The target is an ASCH domain-containing protein from Rhodobacterales.

Target sequence: MATLHLPLKGVYFDQIKSGEKVEEYRLATPFWVKRIEGREYDGIELAKGYPPKGDTSRRITRQWRGYRKTTITHPHFGPDPVEVYAIRVNP

Starting nanobody, numbered sequentially along the chain: QVQLQESGGGLVQPGGSLRLSCAASGSTSGIALMGWYRQAPGKQRELVAAIARDGDTMYADSVKGRFTISRDNAKNTVYLQMNSLKPEDTAVYYCTAEVFDELRQYWGQGTQVTVSS

All structures and binding effects here are computed predictions, not experimental findings.

Consider D101S, in the binder's CDR3, which left predicted binding about the same. Like aspartate, serine touched the target's Leu8 and Tyr12 and hydrogen-bonded to the Lys9 backbone, so a small polar group seemed sufficient. The starting design remained the reference, the best so far and the basis for the next step.

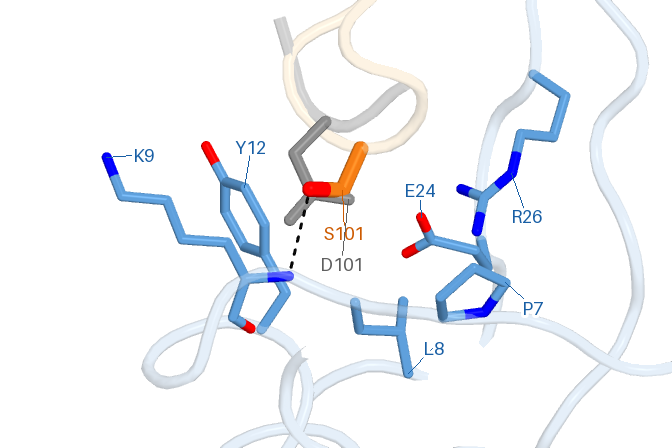
D101S near target Leu8, Lys9 and Tyr12, with the old side chain gray, the new one orange and target residues blue. The close-ups each come from a single predicted structure, whose polar contacts are dashed; a bond that most other predictions lack is treated as absent in the text.

Here's what D56Y+V99P+E102D did to this binder: it lowered predicted affinity. In CDR2, Tyr56 lay against the target's Phe31 and Arg35 but could not keep the salt bridge to that arginine. The shorter Asp102 traded a salt bridge with target Lys9 for a backbone hydrogen bond to His76, while Pro99 made no steady contact. Lost charge pairing may explain the drop, and the mutations were discarded.

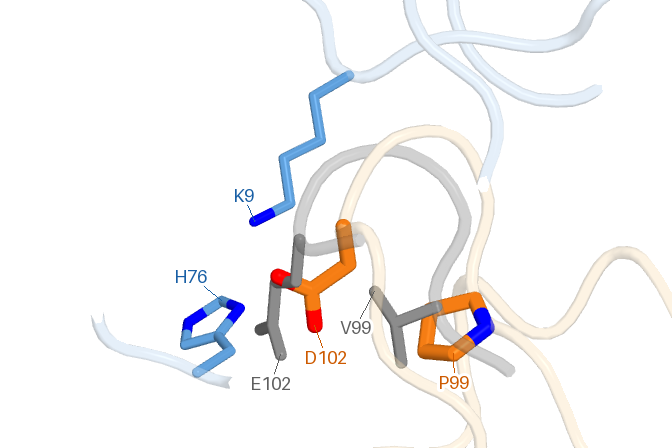
E102D and V99P, with target Lys9 and His76.

With L103T, the binder's predicted hold on the target loosened. Threonine still met the target's Tyr25, Arg26 and Leu27 but no longer reached His74. This CDR3 position probably needed a larger, more hydrophobic side chain, and leucine stayed.

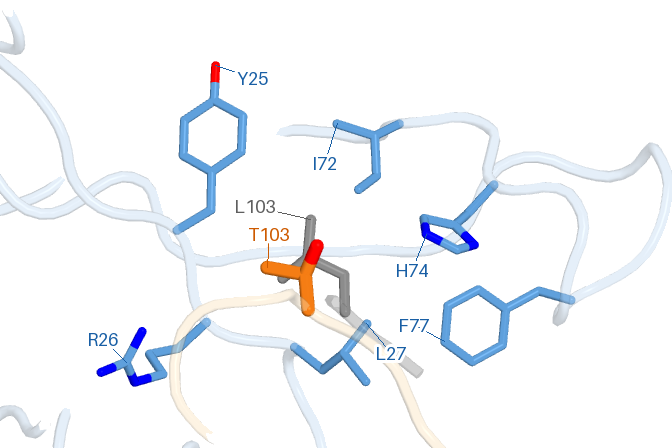
L103T beside target Tyr25, Arg26, Leu27 and His74.

Consider L33I+M58L+Q105L, which improved predicted binding. In CDR1, Ile33 added the target's Trp32 to an existing contact with Phe31. Leu58 covered target Pro30, Phe31 and Lys34 as methionine had, and Leu105 settled against Leu27 and Thr29, which glutamine had only grazed. Closer hydrophobic packing plausibly helped, though no mutation could be credited alone. This became the reference.

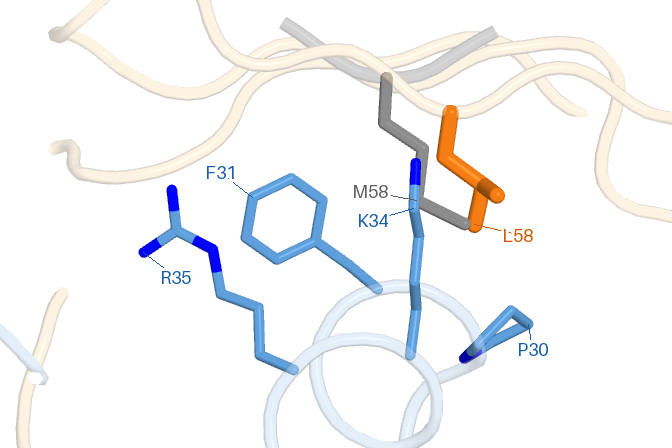
M58L against target Pro30, Phe31 and Lys34.

Here's what I33F+D56G did: it sharply lowered predicted affinity, and the binder could no longer be placed reliably. Phenylalanine may have crowded the target's Phe31 and Trp32, while glycine removed the carboxylate that had paired with Arg35. Neither explanation could be checked, and the reference stood.

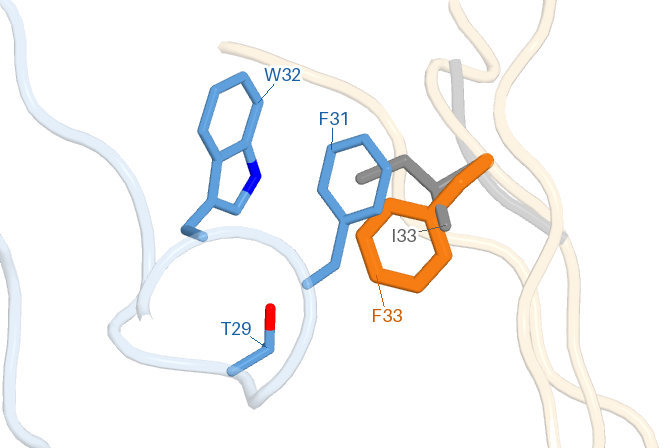
I33F near target Phe31 and Trp32.

With A32E, the predicted hold tightened greatly. The CDR1 alanine had only brushed the target's Tyr50, whereas glutamate reached along Pro7 and Trp32 and formed a salt bridge with Arg26. The binder's Ile31 also gained a backbone hydrogen bond to target Tyr50. A long acid evidently suited this spot, offering both carbon atoms to bury and a complementary charge. This design became the reference.

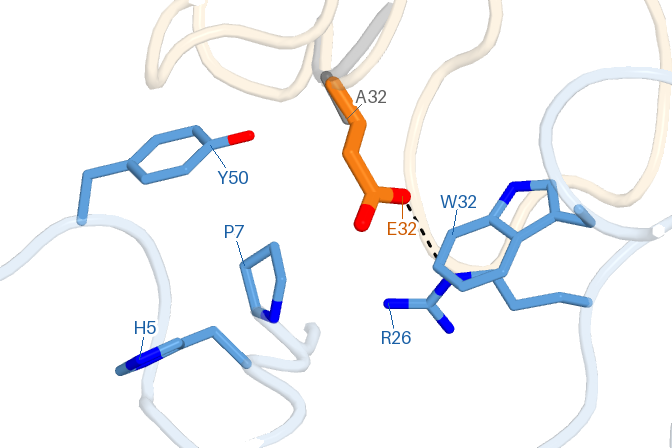
A32E among target Pro7, Arg26, Trp32 and Tyr50.

Consider F100Y, which left predicted binding essentially unchanged. Either CDR3 ring rested on the target's Pro7, Leu8, Lys9 and Tyr50. The added hydroxyl brought no apparent benefit, so phenylalanine stayed.

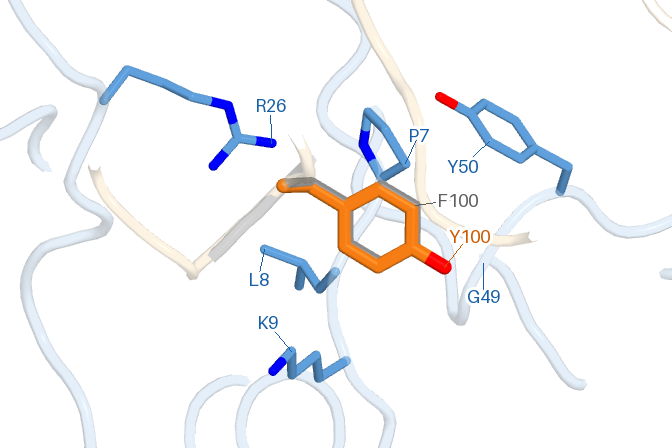
F100Y beside target Pro7, Leu8, Lys9 and Tyr50.

Here's what the reversion I33L did: it lowered predicted affinity. Leucine still touched the target's Phe31 and Trp32, but the binder's neighboring Glu32 left Pro7 and Arg26 for Arg35 and Tyr50. Isoleucine, which branches close to the backbone, may have helped aim that glutamate, and it was retained.

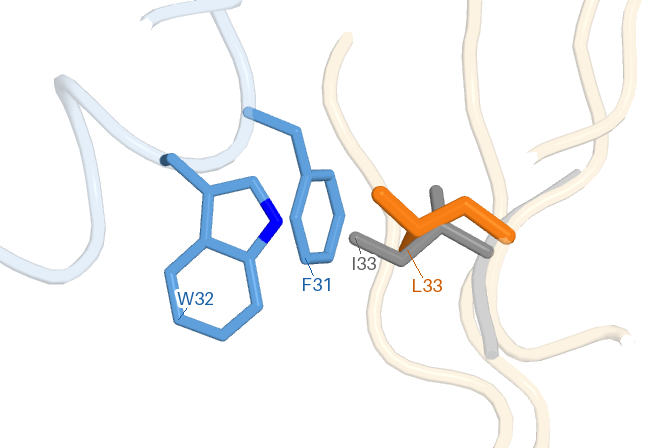
I33L against target Phe31 and Trp32.

With G30L, the predicted hold loosened greatly. The CDR1 glycine had no steady contact and leucine merely skimmed the target's Lys9, so contacts did not explain the loss. A bulky side chain may have distorted the loop. Glycine stayed.

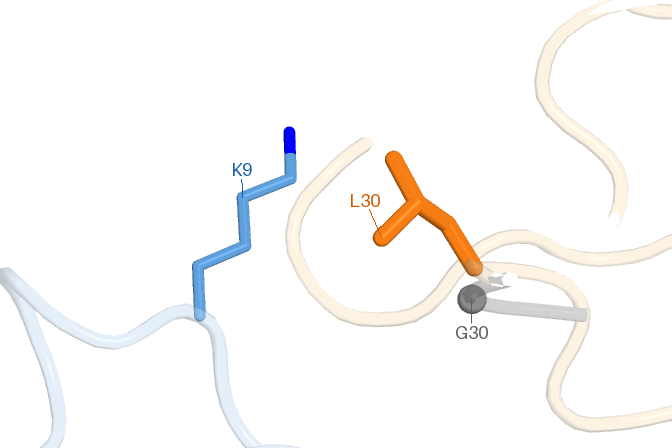
G30L near target Lys9.

Consider E32D+D101S, which worsened predicted binding. The shorter Asp32 lost the target's Pro7, Trp32 and Arg26 and hydrogen-bonded to Tyr50 instead. Ser101 kept its bond to the Lys9 backbone but gave up a salt bridge that Asp101 had by now formed with Arg26. Since D101S had been harmless earlier, shortening residue 32 was the likelier cause. Neither was kept.

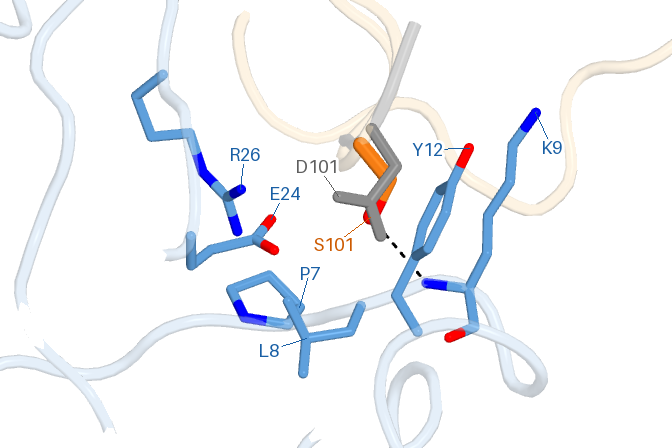
D101S with target Lys9, Tyr12, Glu24 and Arg26.

Here's what E102D+R104K+L105A did to CDR3: it lowered predicted affinity. Asp102 gained a salt bridge with the target's Lys9, but Lys104 barely reached Phe77, where arginine had rested, and Ala105 lost Thr29. The new charge pair apparently could not repay the lost packing, and the set was dropped.

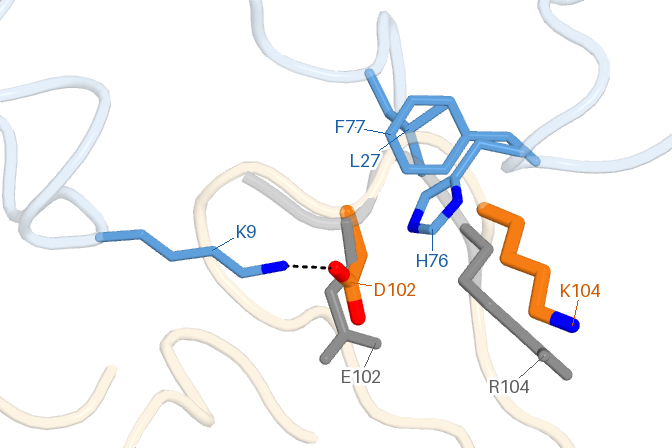
E102D and R104K, with target Lys9, Leu27 and Phe77.

With G30A+E98S, the predicted hold was about unchanged. Ala30 made no steady contact, suggesting that a small side chain was tolerable there. In CDR3, Ser98 lost glutamate's hydrogen bonds to the target's Thr29 and Trp32. Such bonds may add little when water can replace them. The reference stayed.

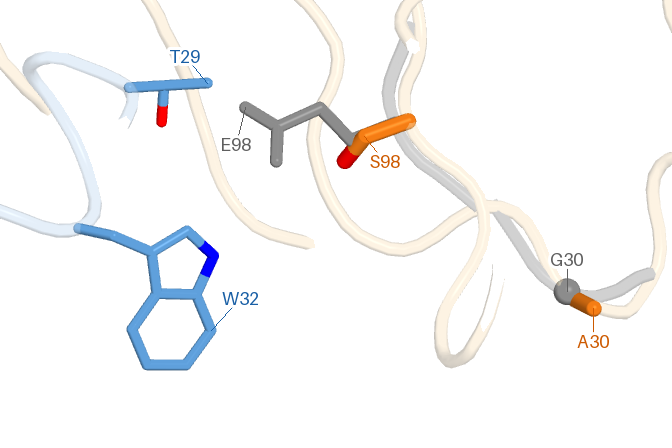
E98S and G30A, with target Thr29 and Trp32.

Consider D101S alone on this reference, which again left predicted binding about the same. Serine kept the bond to the target's Lys9 backbone, and losing the attraction to Arg26 may have been offset by relieving repulsion from Glu24. It was not adopted, but it further implicated E32D in the earlier pair.

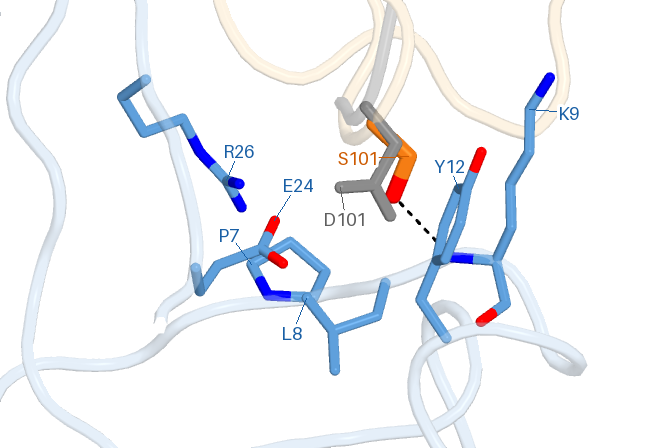
D101S near target Lys9, Glu24 and Arg26.

Here's what L58I did: it kept predicted affinity roughly level. Both isomers covered the target's Pro30, Phe31 and Lys34, so this CDR2 position seemed indifferent to branching. Leucine remained.

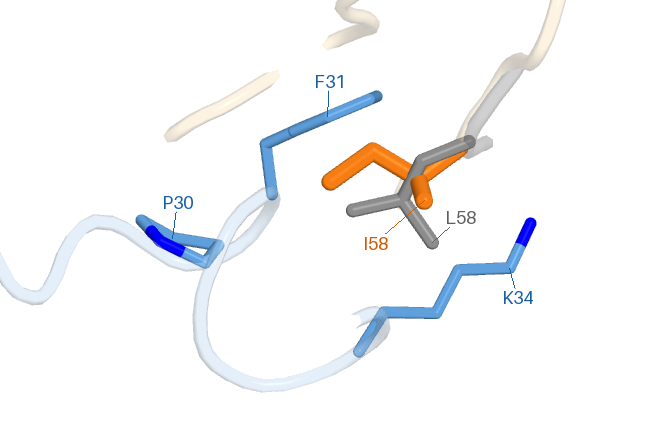
L58I against target Pro30, Phe31 and Lys34.

With I33E+D54S, the predicted hold loosened. Glu33 hydrogen-bonded to the target's Thr29 but lost Trp32 and put a charge beside Phe31, while Ser54 in CDR2 gave up a salt bridge to Arg35. The binder's Glu32 again swung from Arg26 toward Arg35. Either mutation could have been responsible, and both were discarded.

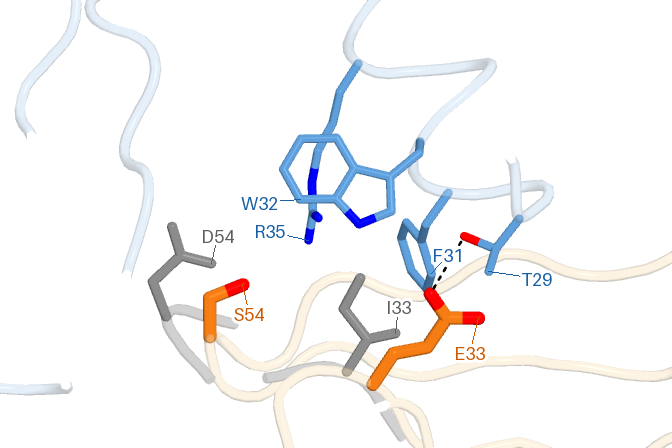
I33E and D54S, with target Thr29, Phe31, Trp32 and Arg35.

Consider E32Q+E102D+R104D, which worsened predicted binding. Gln32 preserved contact with the target's Pro7 and Trp32 but, being neutral, lost the Arg26 salt bridge. Asp102 paired with Lys9, and Asp104 lost Phe77. The result fitted a need for charge at position 32 without isolating it, and the reference stood.

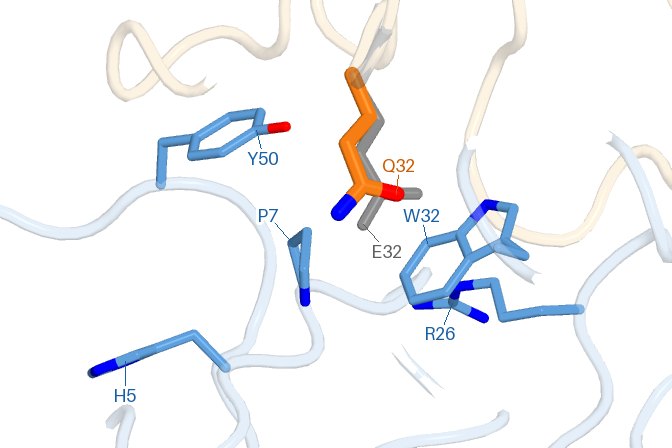
E32Q among target Pro7, Arg26 and Trp32.

Here's what E32T+I33V+R53M did: it lowered predicted affinity. Thr32 lost the target's Arg26 and Trp32, and Val33 retained only Phe31. In CDR2, Met53 met Tyr50 as arginine had, so the shortened CDR1 side chains were the likelier problem. None was carried forward.

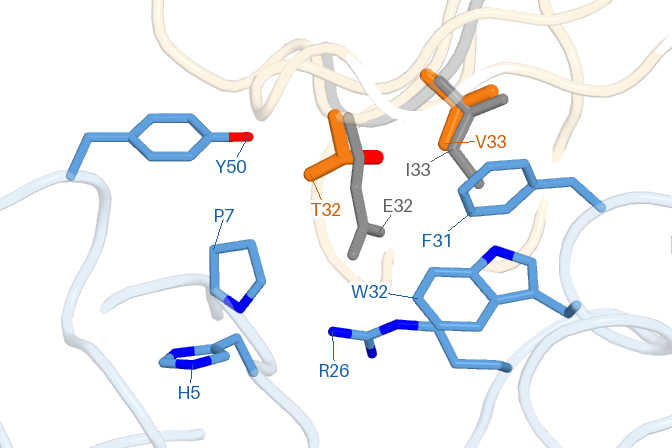
E32T and I33V, with target Pro7, Arg26, Phe31 and Trp32.

With A52G+L103F, the predicted hold tightened. Phe103 kept the target's Tyr25 and, in place of Arg26, reached Ile72 and Phe77, a hydrophobic patch suited to a ring. Gly52 largely withdrew from target Phe31, perhaps letting CDR2 settle differently. The pair entered the reference together.

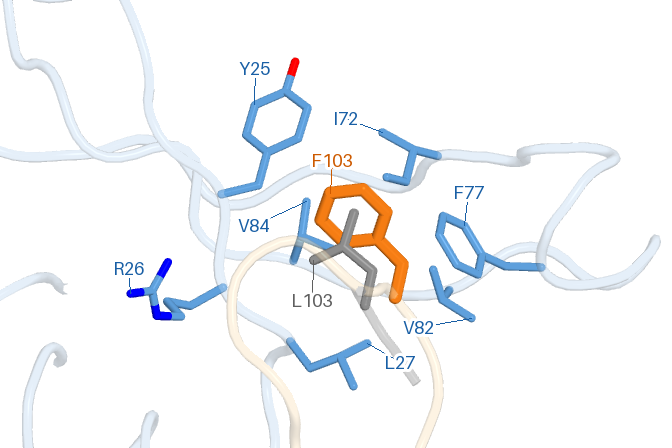
L103F beside target Tyr25, Ile72 and Phe77.

Consider F100Y+F103L, which left predicted binding about the same. Tyr100 preserved phenylalanine's contacts, while Leu103 exchanged the target's Ile72 and Phe77 for Arg26 and His74, and the binder's Asp101 regained its Arg26 salt bridge. This cautioned against crediting the previous gain to Phe103 alone. The reference was kept.

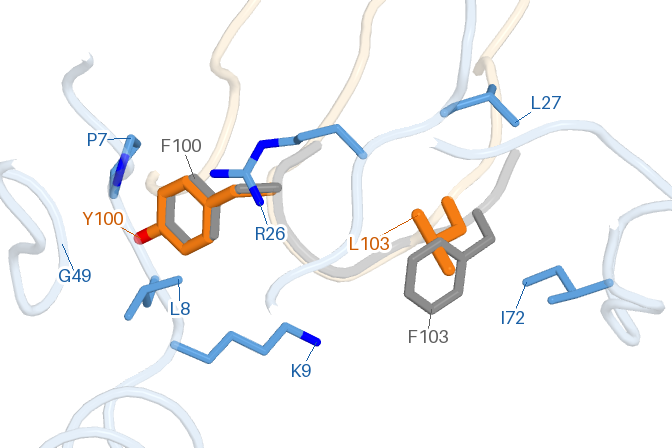
F103L and F100Y, with target Pro7, Lys9, Arg26 and Ile72.

The best design overall carried A32E+L33I+A52G+M58L+L103F+Q105L. It had a confidently modelled interface and was predicted to bind far better than the start.

Final sequence: QVQLQESGGGLVQPGGSLRLSCAASGSTSGIEIMGWYRQAPGKQRELVAAIGRDGDTLYADSVKGRFTISRDNAKNTVYLQMNSLKPEDTAVYYCTAEVFDEFRLYWGQGTQVTVSS

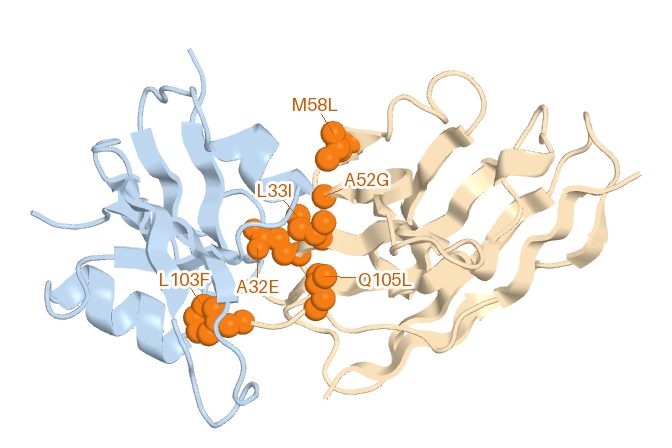
The final complex, target pale blue and binder pale orange, with side chains that differ from the start as orange spheres.

For this target, the predictions most clearly favored glutamate at binder position 32, long enough to cross the target's Pro7 and Trp32 and pair with Arg26, alongside isoleucine at 33 against Phe31. They favored leucine or isoleucine at 58 over the target's Pro30, Phe31 and Lys34, an aromatic ring at 100 near Pro7 through Lys9, and leucine or phenylalanine at 103 against Tyr25. Binder positions 98 and 101 tolerated serine.

On evidence from combined mutations only, the predictions also favored glycine at binder position 52, aspartates at 54 and 56 facing the target's Arg35, and Glu102, Arg104 and Leu105 in CDR3. They argued against bulk at binder position 30, a shorter or neutral residue at 32, replacing Ile33, and a small polar side chain at 103.